The target is a putative bacterial pterin-4-alpha-carbinolamine dehydratase.

Target sequence: MLLHEIAKFRLHQFITLMWAEVDSKLTRTFQFSNFVEAWGFMTKVALLAEKMNHHPEWSNVYNKVEIHLTTHDSGNTVTNKDRELALAIDRLLM

Starting nanobody, numbered sequentially along the chain: EVQLVESGGGVVQPGGSLRLSCVASRIISSRFAMAWYRQTPGNQRDWLATIAQPDLTDYADSVKGRFTVSRDNAKNTVYLQMNSLRPEDTALYYCRDFQFLYWGQGTLVTVSS

Predicted complex (target, then binder):
């Protein structure tokens, strides 16, 4: 438990730096080497989103993926659900 | 085209030290992490270390205490100080940025007596 909590805290610090809060959404753009890599990433994100019952607003153009996270039920604001999904997404890159 | 360049690899005896450098051709904002990986033939790349801010670092258990990642934003460079090297540290070492998701071409480290 303690080691899990320490790891979760440190990853949260990385998210605070790499995701920007823009218009009440956590926003990040990802660029991959090609479409196959971008699509593979999106497929993994889709599975995480469904497992966590929290889904992104997102778009893809060729090798670029743009992701916006917000919570509808909270009046379209950033909540811990958004931060937890951002954590899970960033772990896919690690 | 080439966005990250690793250097500093070479041949070293067990117990020795090496310092790797990774220079980015574009400015990587200090908000975004940079990381080191290594790869042996036939295997996937293994994550080693990540740095975002001077004091925000993380390490794989296999290298914790022996490797230190650091970053010089003015030089657009990330470093990996490798101490107490072992034969199993022999690999091709890569850096990666998390803003543009570039990979370098790698620098070879060989630890052998």
């Amino acid at each position: 438990m303690l080691l899990h909590e320490i790891a979760k805290f440190r990853l949260h610090q990385f998210i605070t730096l790499m995701w920007a809060e823009v218009d009440s959404k956590l926003t990040r753009t990802f660029q991959f080497s090609n479409f196959v890599e971008a699509w593979g990433f999106m497929t993994k994100v889709a599975l995480l989103a469904e497992k966590m019952n929290h889904h992104p607003e997102w778009s893809n153009v060729y090798n670029k993926v743009e992701i916006h996270l917000t919570t509808h039920d909270s009046g379209n604001t950033v909540t811990n659900k958004d931060r937890e999904l951002a954590l899970a997404i960033d772990r896919l890159l690690m | 085209e080439v966005q990250l360049v690793e250097s500093g690899g070479g041949v070293v005896q067990p117990g020795g030290s090496l310092r790797l450098s990774c220079v980015a051709s574009r400015i990587i904002s200090s908000r975004f992490a940079m990381a080191w990986y290594r790869q042996t033939p036939g295997n996937q790349r293994d994550w080693l270390a990540t740095i975002a801010q001077p004091d925000l670092t993380d390490y794989a258990d296999s290298v914790k205490g022996r490797f230190t990642v650091s970053r010089d934003n003015a030089k657009n460079t990330v470093y990996l100080q490798m101490n107490s090297l072992r034969p199993e540290d022999t690999a091709l070492y890569y850096c990666r940025d998390f803003q543009f998701l570039y990979w370098g071409q790698g620098t070879l480290v060989t630890v052998s007596s």

All structures and binding effects here are computed estimates that no experiment has tested.

What does the binder mutation D58->Y do to affinity for the target? It is predicted to reduce it. Neither the starting design nor this CDR2 variant settles into a reliable pose, so no contact explains the drop. The start remains the working design.

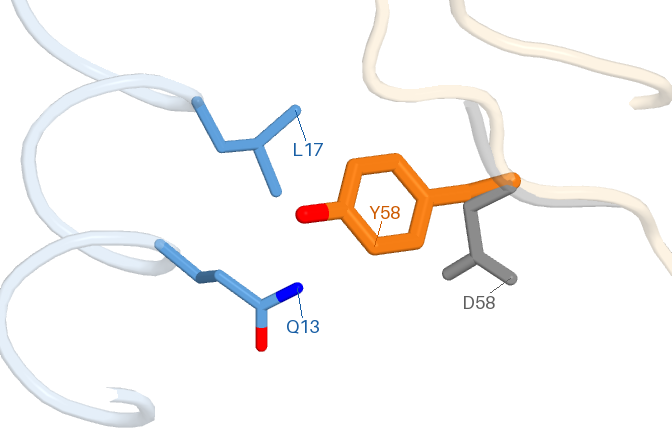
D58->Y near target Q13 and L17, with the old side chain gray, the new one orange and target residues blue. In every panel, a dashed line is a polar contact in that particular model; the description keeps to bonds found in a majority of the models.

If R31->I were made, would binding suffer? No, predicted binding improves, and this variant becomes the working design. The binder now takes up a defined pose, yet I31 in CDR1 makes no consistent contact with the target. The benefit of trading a long, charged side chain for a compact hydrophobic one may be indirect.

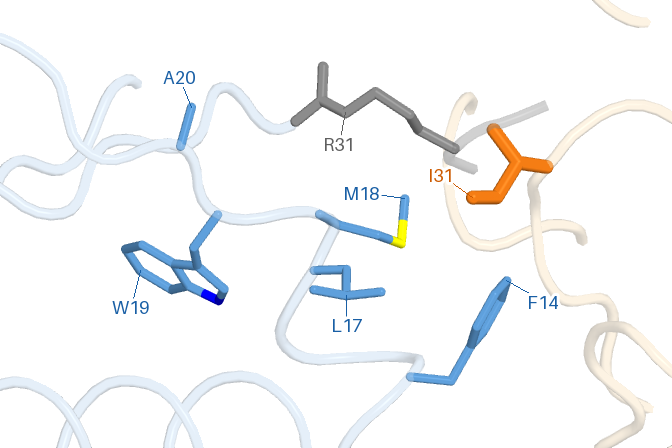
R31->I with target F14, L17 and M18.

Is T50->M + D58->Y a good idea or a bad one for binding? A bad one, as predicted binding drops sharply. In the working design's CDR2, T50 rests against the target's L11 and M94, and D58 against its K8. With both enlarged, the pose becomes uncertain, and this variant cannot separate their effects.

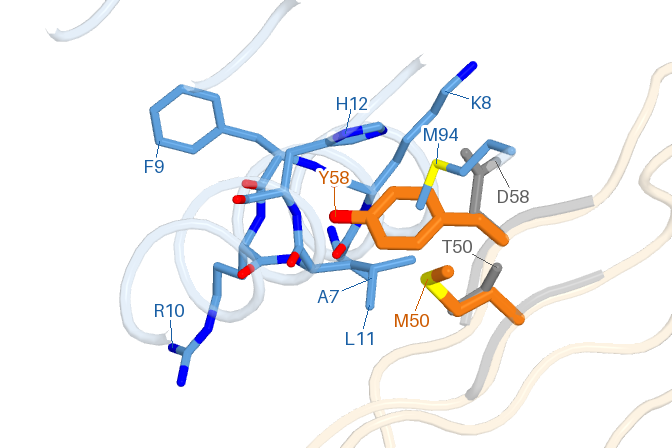
T50->M + D58->Y with target A7, K8, L11 and M94.

What does D58->Y alone do to affinity, now that I31 is present? It greatly reduces predicted affinity. Tyrosine removes a negative charge beside the target's positive K8 and adds bulk, and no dependable pose remains. In this setting the mutation is enough to cause a large loss without M50.

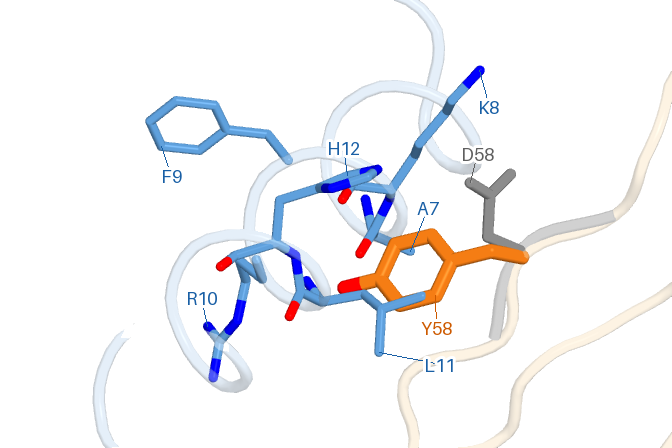
D58->Y with target A7, K8 and L11.

If D58->Y + F100->T were made, would binding suffer? Yes, heavily, the prediction says. D58 had lain against the target's K8, while F100 in CDR3 only grazed its Q31. The variant has no settled pose. T100 fails to rescue Y58, though its own effect is unknown.

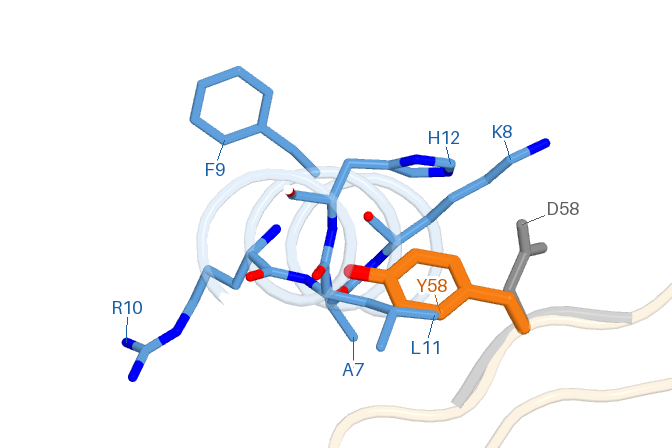
The D58->Y mutation with target K8, L11 and H12.

Good idea or bad for binding: A52->L + Y102->D? Bad, with a steep predicted drop. The small A52 in CDR2 sits against the target's F14, while Y102 in CDR3 hydrogen-bonds to its Q31 and lies along Q31, F32 and S33. Leucine may crowd the first site and aspartate cannot cover the second like a ring, so either could explain why the pose is lost.

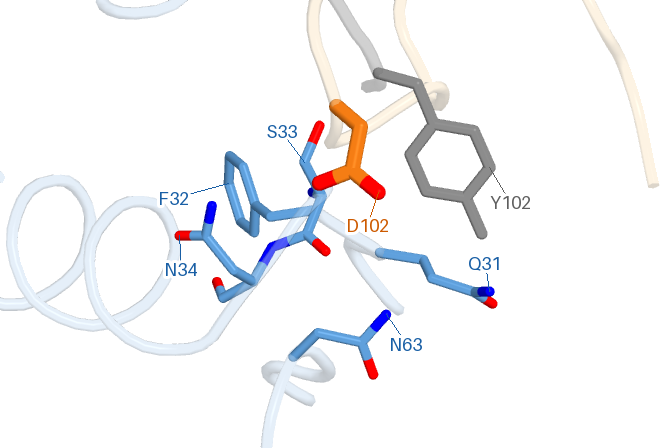
Y102->D with target Q31, F32 and S33.

What does A33->V + T50->M do to affinity? It raises predicted affinity, and the working design takes both mutations. A33 in CDR1 only brushed the target's I15, whereas V33 meets F14, I15 and M18. M50 keeps threonine's contacts with target L11 and M94 and adds I15, which the binder's F98 lets go. Larger nonpolar side chains probably cover this hydrophobic helix face better, though neither can be credited alone.

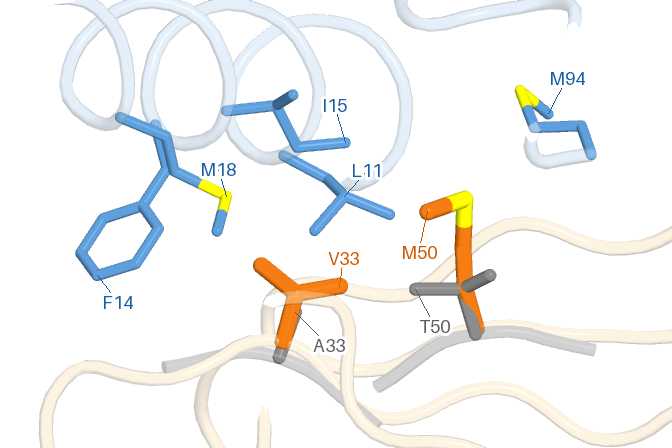
A33->V + T50->M with target L11, F14, I15, M18 and M94.

If D55->E + Q99->V were made, would binding suffer? Yes, modeled binding falls a long way. D55 in CDR2 forms a salt bridge with the target's R10, and Q99 in CDR3 lightly touches its M18. The variant cannot be placed reliably. Glutamate keeps the charge, so its extra length may matter, or the branched valine may disturb CDR3.

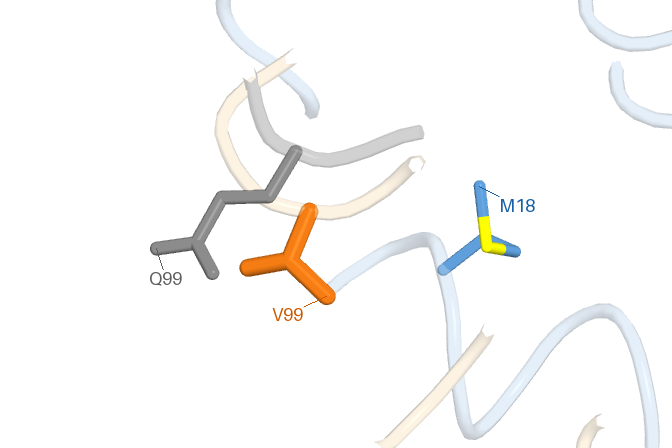
Q99->V with target M18.

Is L101->V a good or a bad idea for binding? A bad one, since predicted binding drops. L101 in CDR3 nestles against the target's F30, F32 and L93 and shares a backbone hydrogen bond with its Q31. Valine keeps all but F30, probably for lack of reach. The pose also shifts: binder W47 trades target M94 for A7 and L11, and binder Y37 loses its hydrogen bond to the L93 backbone.

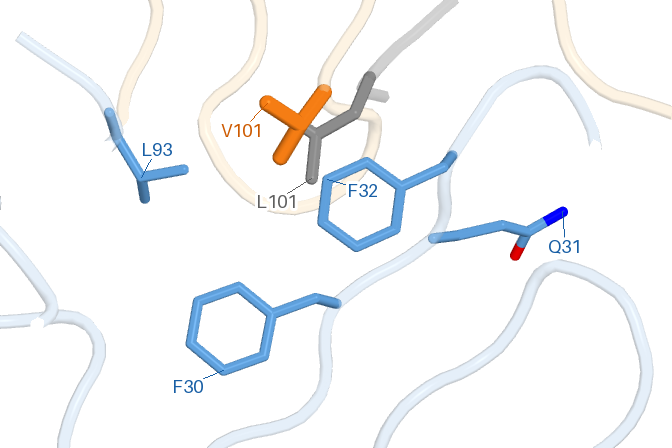
L101->V with target F30, Q31, F32 and L93.

What does L56->H do to affinity? It lowers it in the model. L56 in CDR2 lies across the target's R10, L11 and F14, while histidine retains only F14, suggesting that a polar ring suits this surface less well. The binder moves, bringing its own F32 onto target L17 and M18 but again breaking the bond from Y37 to target L93.

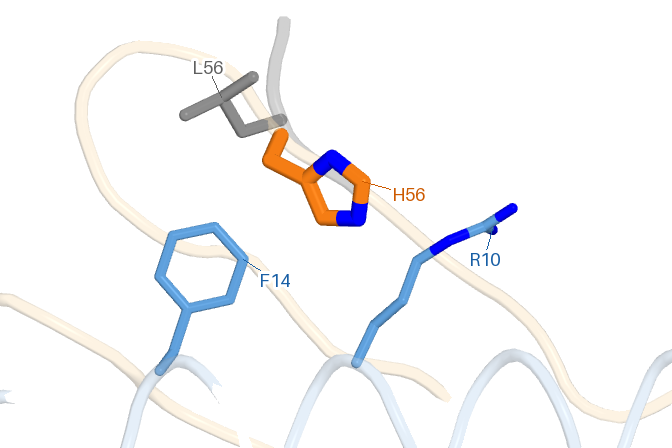
L56->H with target R10 and F14.

If D58->P + F98->I were made, would binding suffer? Yes, a large loss is predicted. D58 now touches the target's K8 and hydrogen-bonds to its H12. F98 in CDR3 contacts target M18 and L93, with a backbone hydrogen bond to R28. No trustworthy pose survives, perhaps because proline constrains the backbone or because branched isoleucine fits poorly in place of the ring.

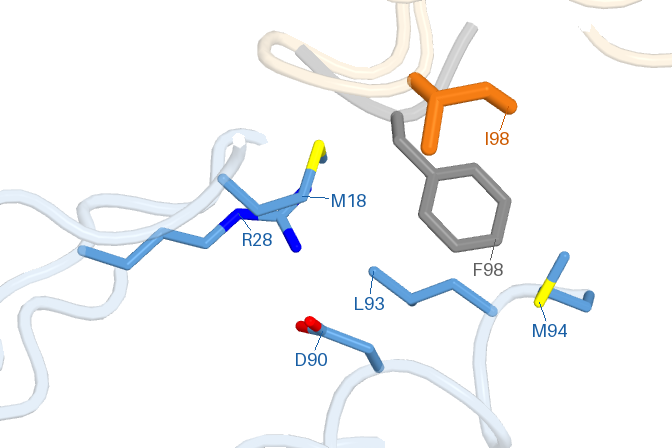
F98->I with target M18, R28 and L93.

Good idea or bad for binding: T57->I + D58->S? Bad, as computed binding falls steeply. The pose shifts, and position 57 in CDR2 goes from skimming the target's A7, K8 and L11 to skimming R10 and F14. S58 meets target F14 in place of K8 and H12, while binder I31 and V33 lose F14. Serine may be too small to make up for the contacts surrendered, though I57 could also contribute.

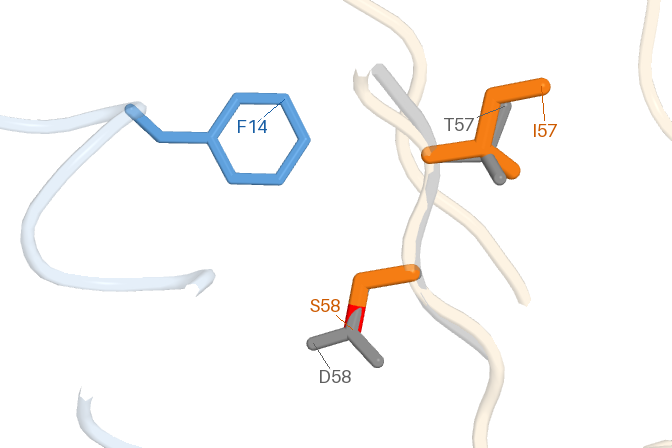
T57->I + D58->S with target F14.

What does D58->Y + F98->M do to affinity? It raises predicted affinity, and both mutations join the working design. In a shifted pose, Y58 gives up aspartate's contacts with target K8 and H12 and spreads over the nonpolar A7, L11, F14 and M94. M98 keeps target L93 and the backbone bond to R28 but releases M18, and binder M50 moves from L11 and I15 to F14.

Since Y58 was unfavorable earlier, its ring apparently needs the right surroundings. These could come from M98, V33 or a combination with M50, although M50 without the others did not suffice.

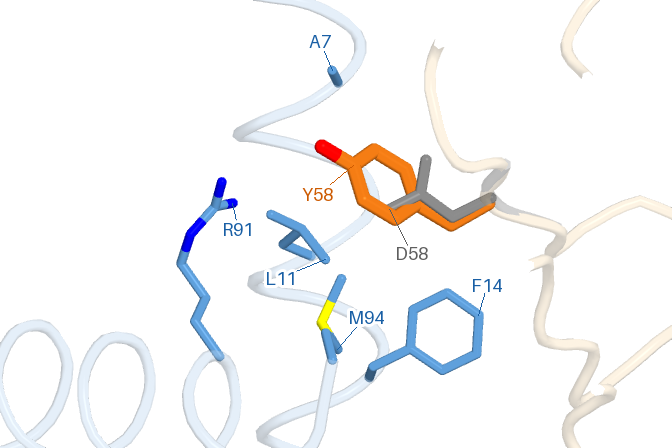
D58->Y with target A7, L11, F14 and M94.

If M50->T + L101->G were made, would binding suffer? Yes, the predicted loss is large. M50 had contacted the target's F14 and M94, and L101 its F30, Q31 and F32. Shortening one side chain and removing the other probably weakens both hydrophobic patches at once, and the pose is no longer well defined.

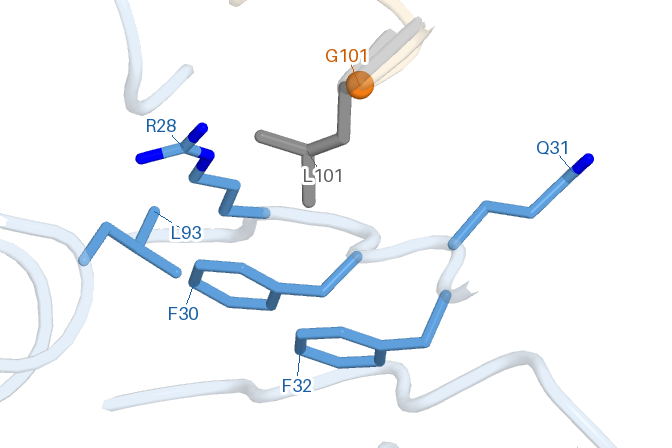
L101->G with target F30, Q31 and F32.

Is V33->Q a good or a bad idea for binding? A bad one, with predicted binding far weaker. V33 fits against the target's F14 and M18, and with glutamine the model finds no convincing pose. A longer side chain ending in a polar amide is probably hard to bury between these hydrophobic residues.

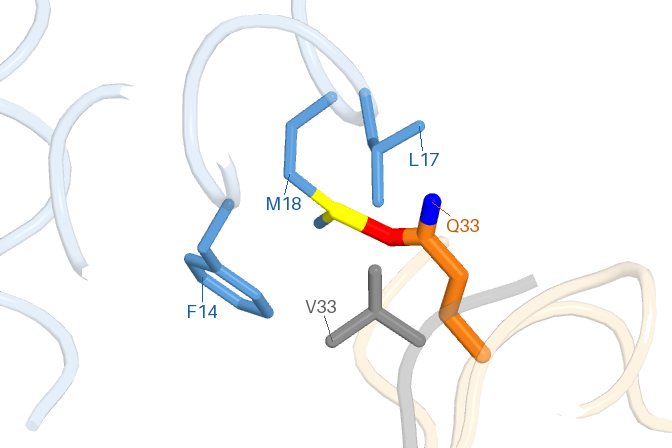
V33->Q with target F14, L17 and M18.

What does M50->T + Y58->D do to affinity? It sharply reduces predicted affinity. M50 had reached the target's F14 and M94, and Y58 its A7, L11, F14 and M94. The restored starting residues each touch only F14, which binder V33 now loses. Smaller, polar side chains seem unable to cover the patch in this pose.

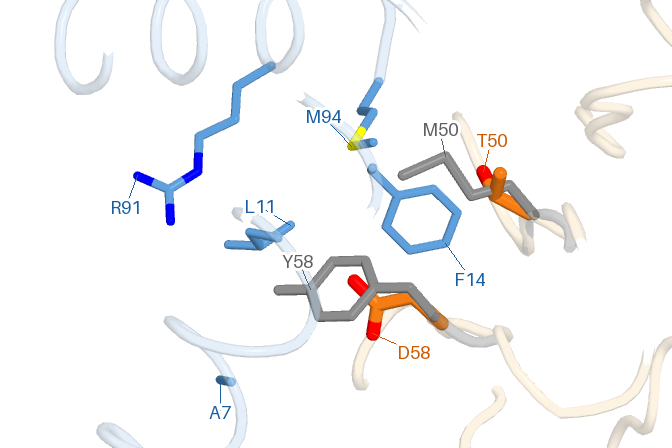
M50->T + Y58->D with target A7, L11, F14 and M94.

The best design overall carries R31->I + A33->V + T50->M + D58->Y + F98->M. It is predicted to bind far better than the start, with a confidently modeled interface.

Final sequence: EVQLVESGGGVVQPGGSLRLSCVASRIISSIFVMAWYRQTPGNQRDWLAMIAQPDLTYYADSVKGRFTVSRDNAKNTVYLQMNSLRPEDTALYYCRDMQFLYWGQGTLVTVSS

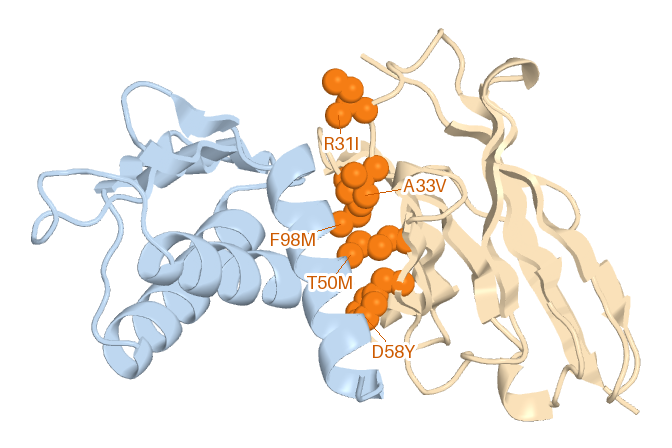
The final complex, with the target pale blue, the binder pale orange and side chains that differ from the start as orange spheres.

The predictions favor hydrophobic cover for the target's helix around F14, along with neighboring M94. On the binder, that means a compact valine at 33, methionine at 50, leucine at 56 and, in the company of the other mutations, tyrosine at 58. A small A52 and the framework's W47 complete the cover. Isoleucine is preferred to arginine at 31, although it makes no steady contact.

The other side of the interface favors a full-length leucine at binder position 101 against the target's F30, Q31 and F32. Binder M98 contacts target L93 and makes a backbone hydrogen bond to R28, while binder Y37 hydrogen-bonds to the L93 backbone.

The models argue against glutamine at 33, histidine at 56, shortening L101, returning 50 and 58 together to small polar residues, and introducing Y58 without supporting changes. Mutations at 52, 55, 57, 99, 100 and 102 appear only in unfavorable pairs, so their individual effects remain open.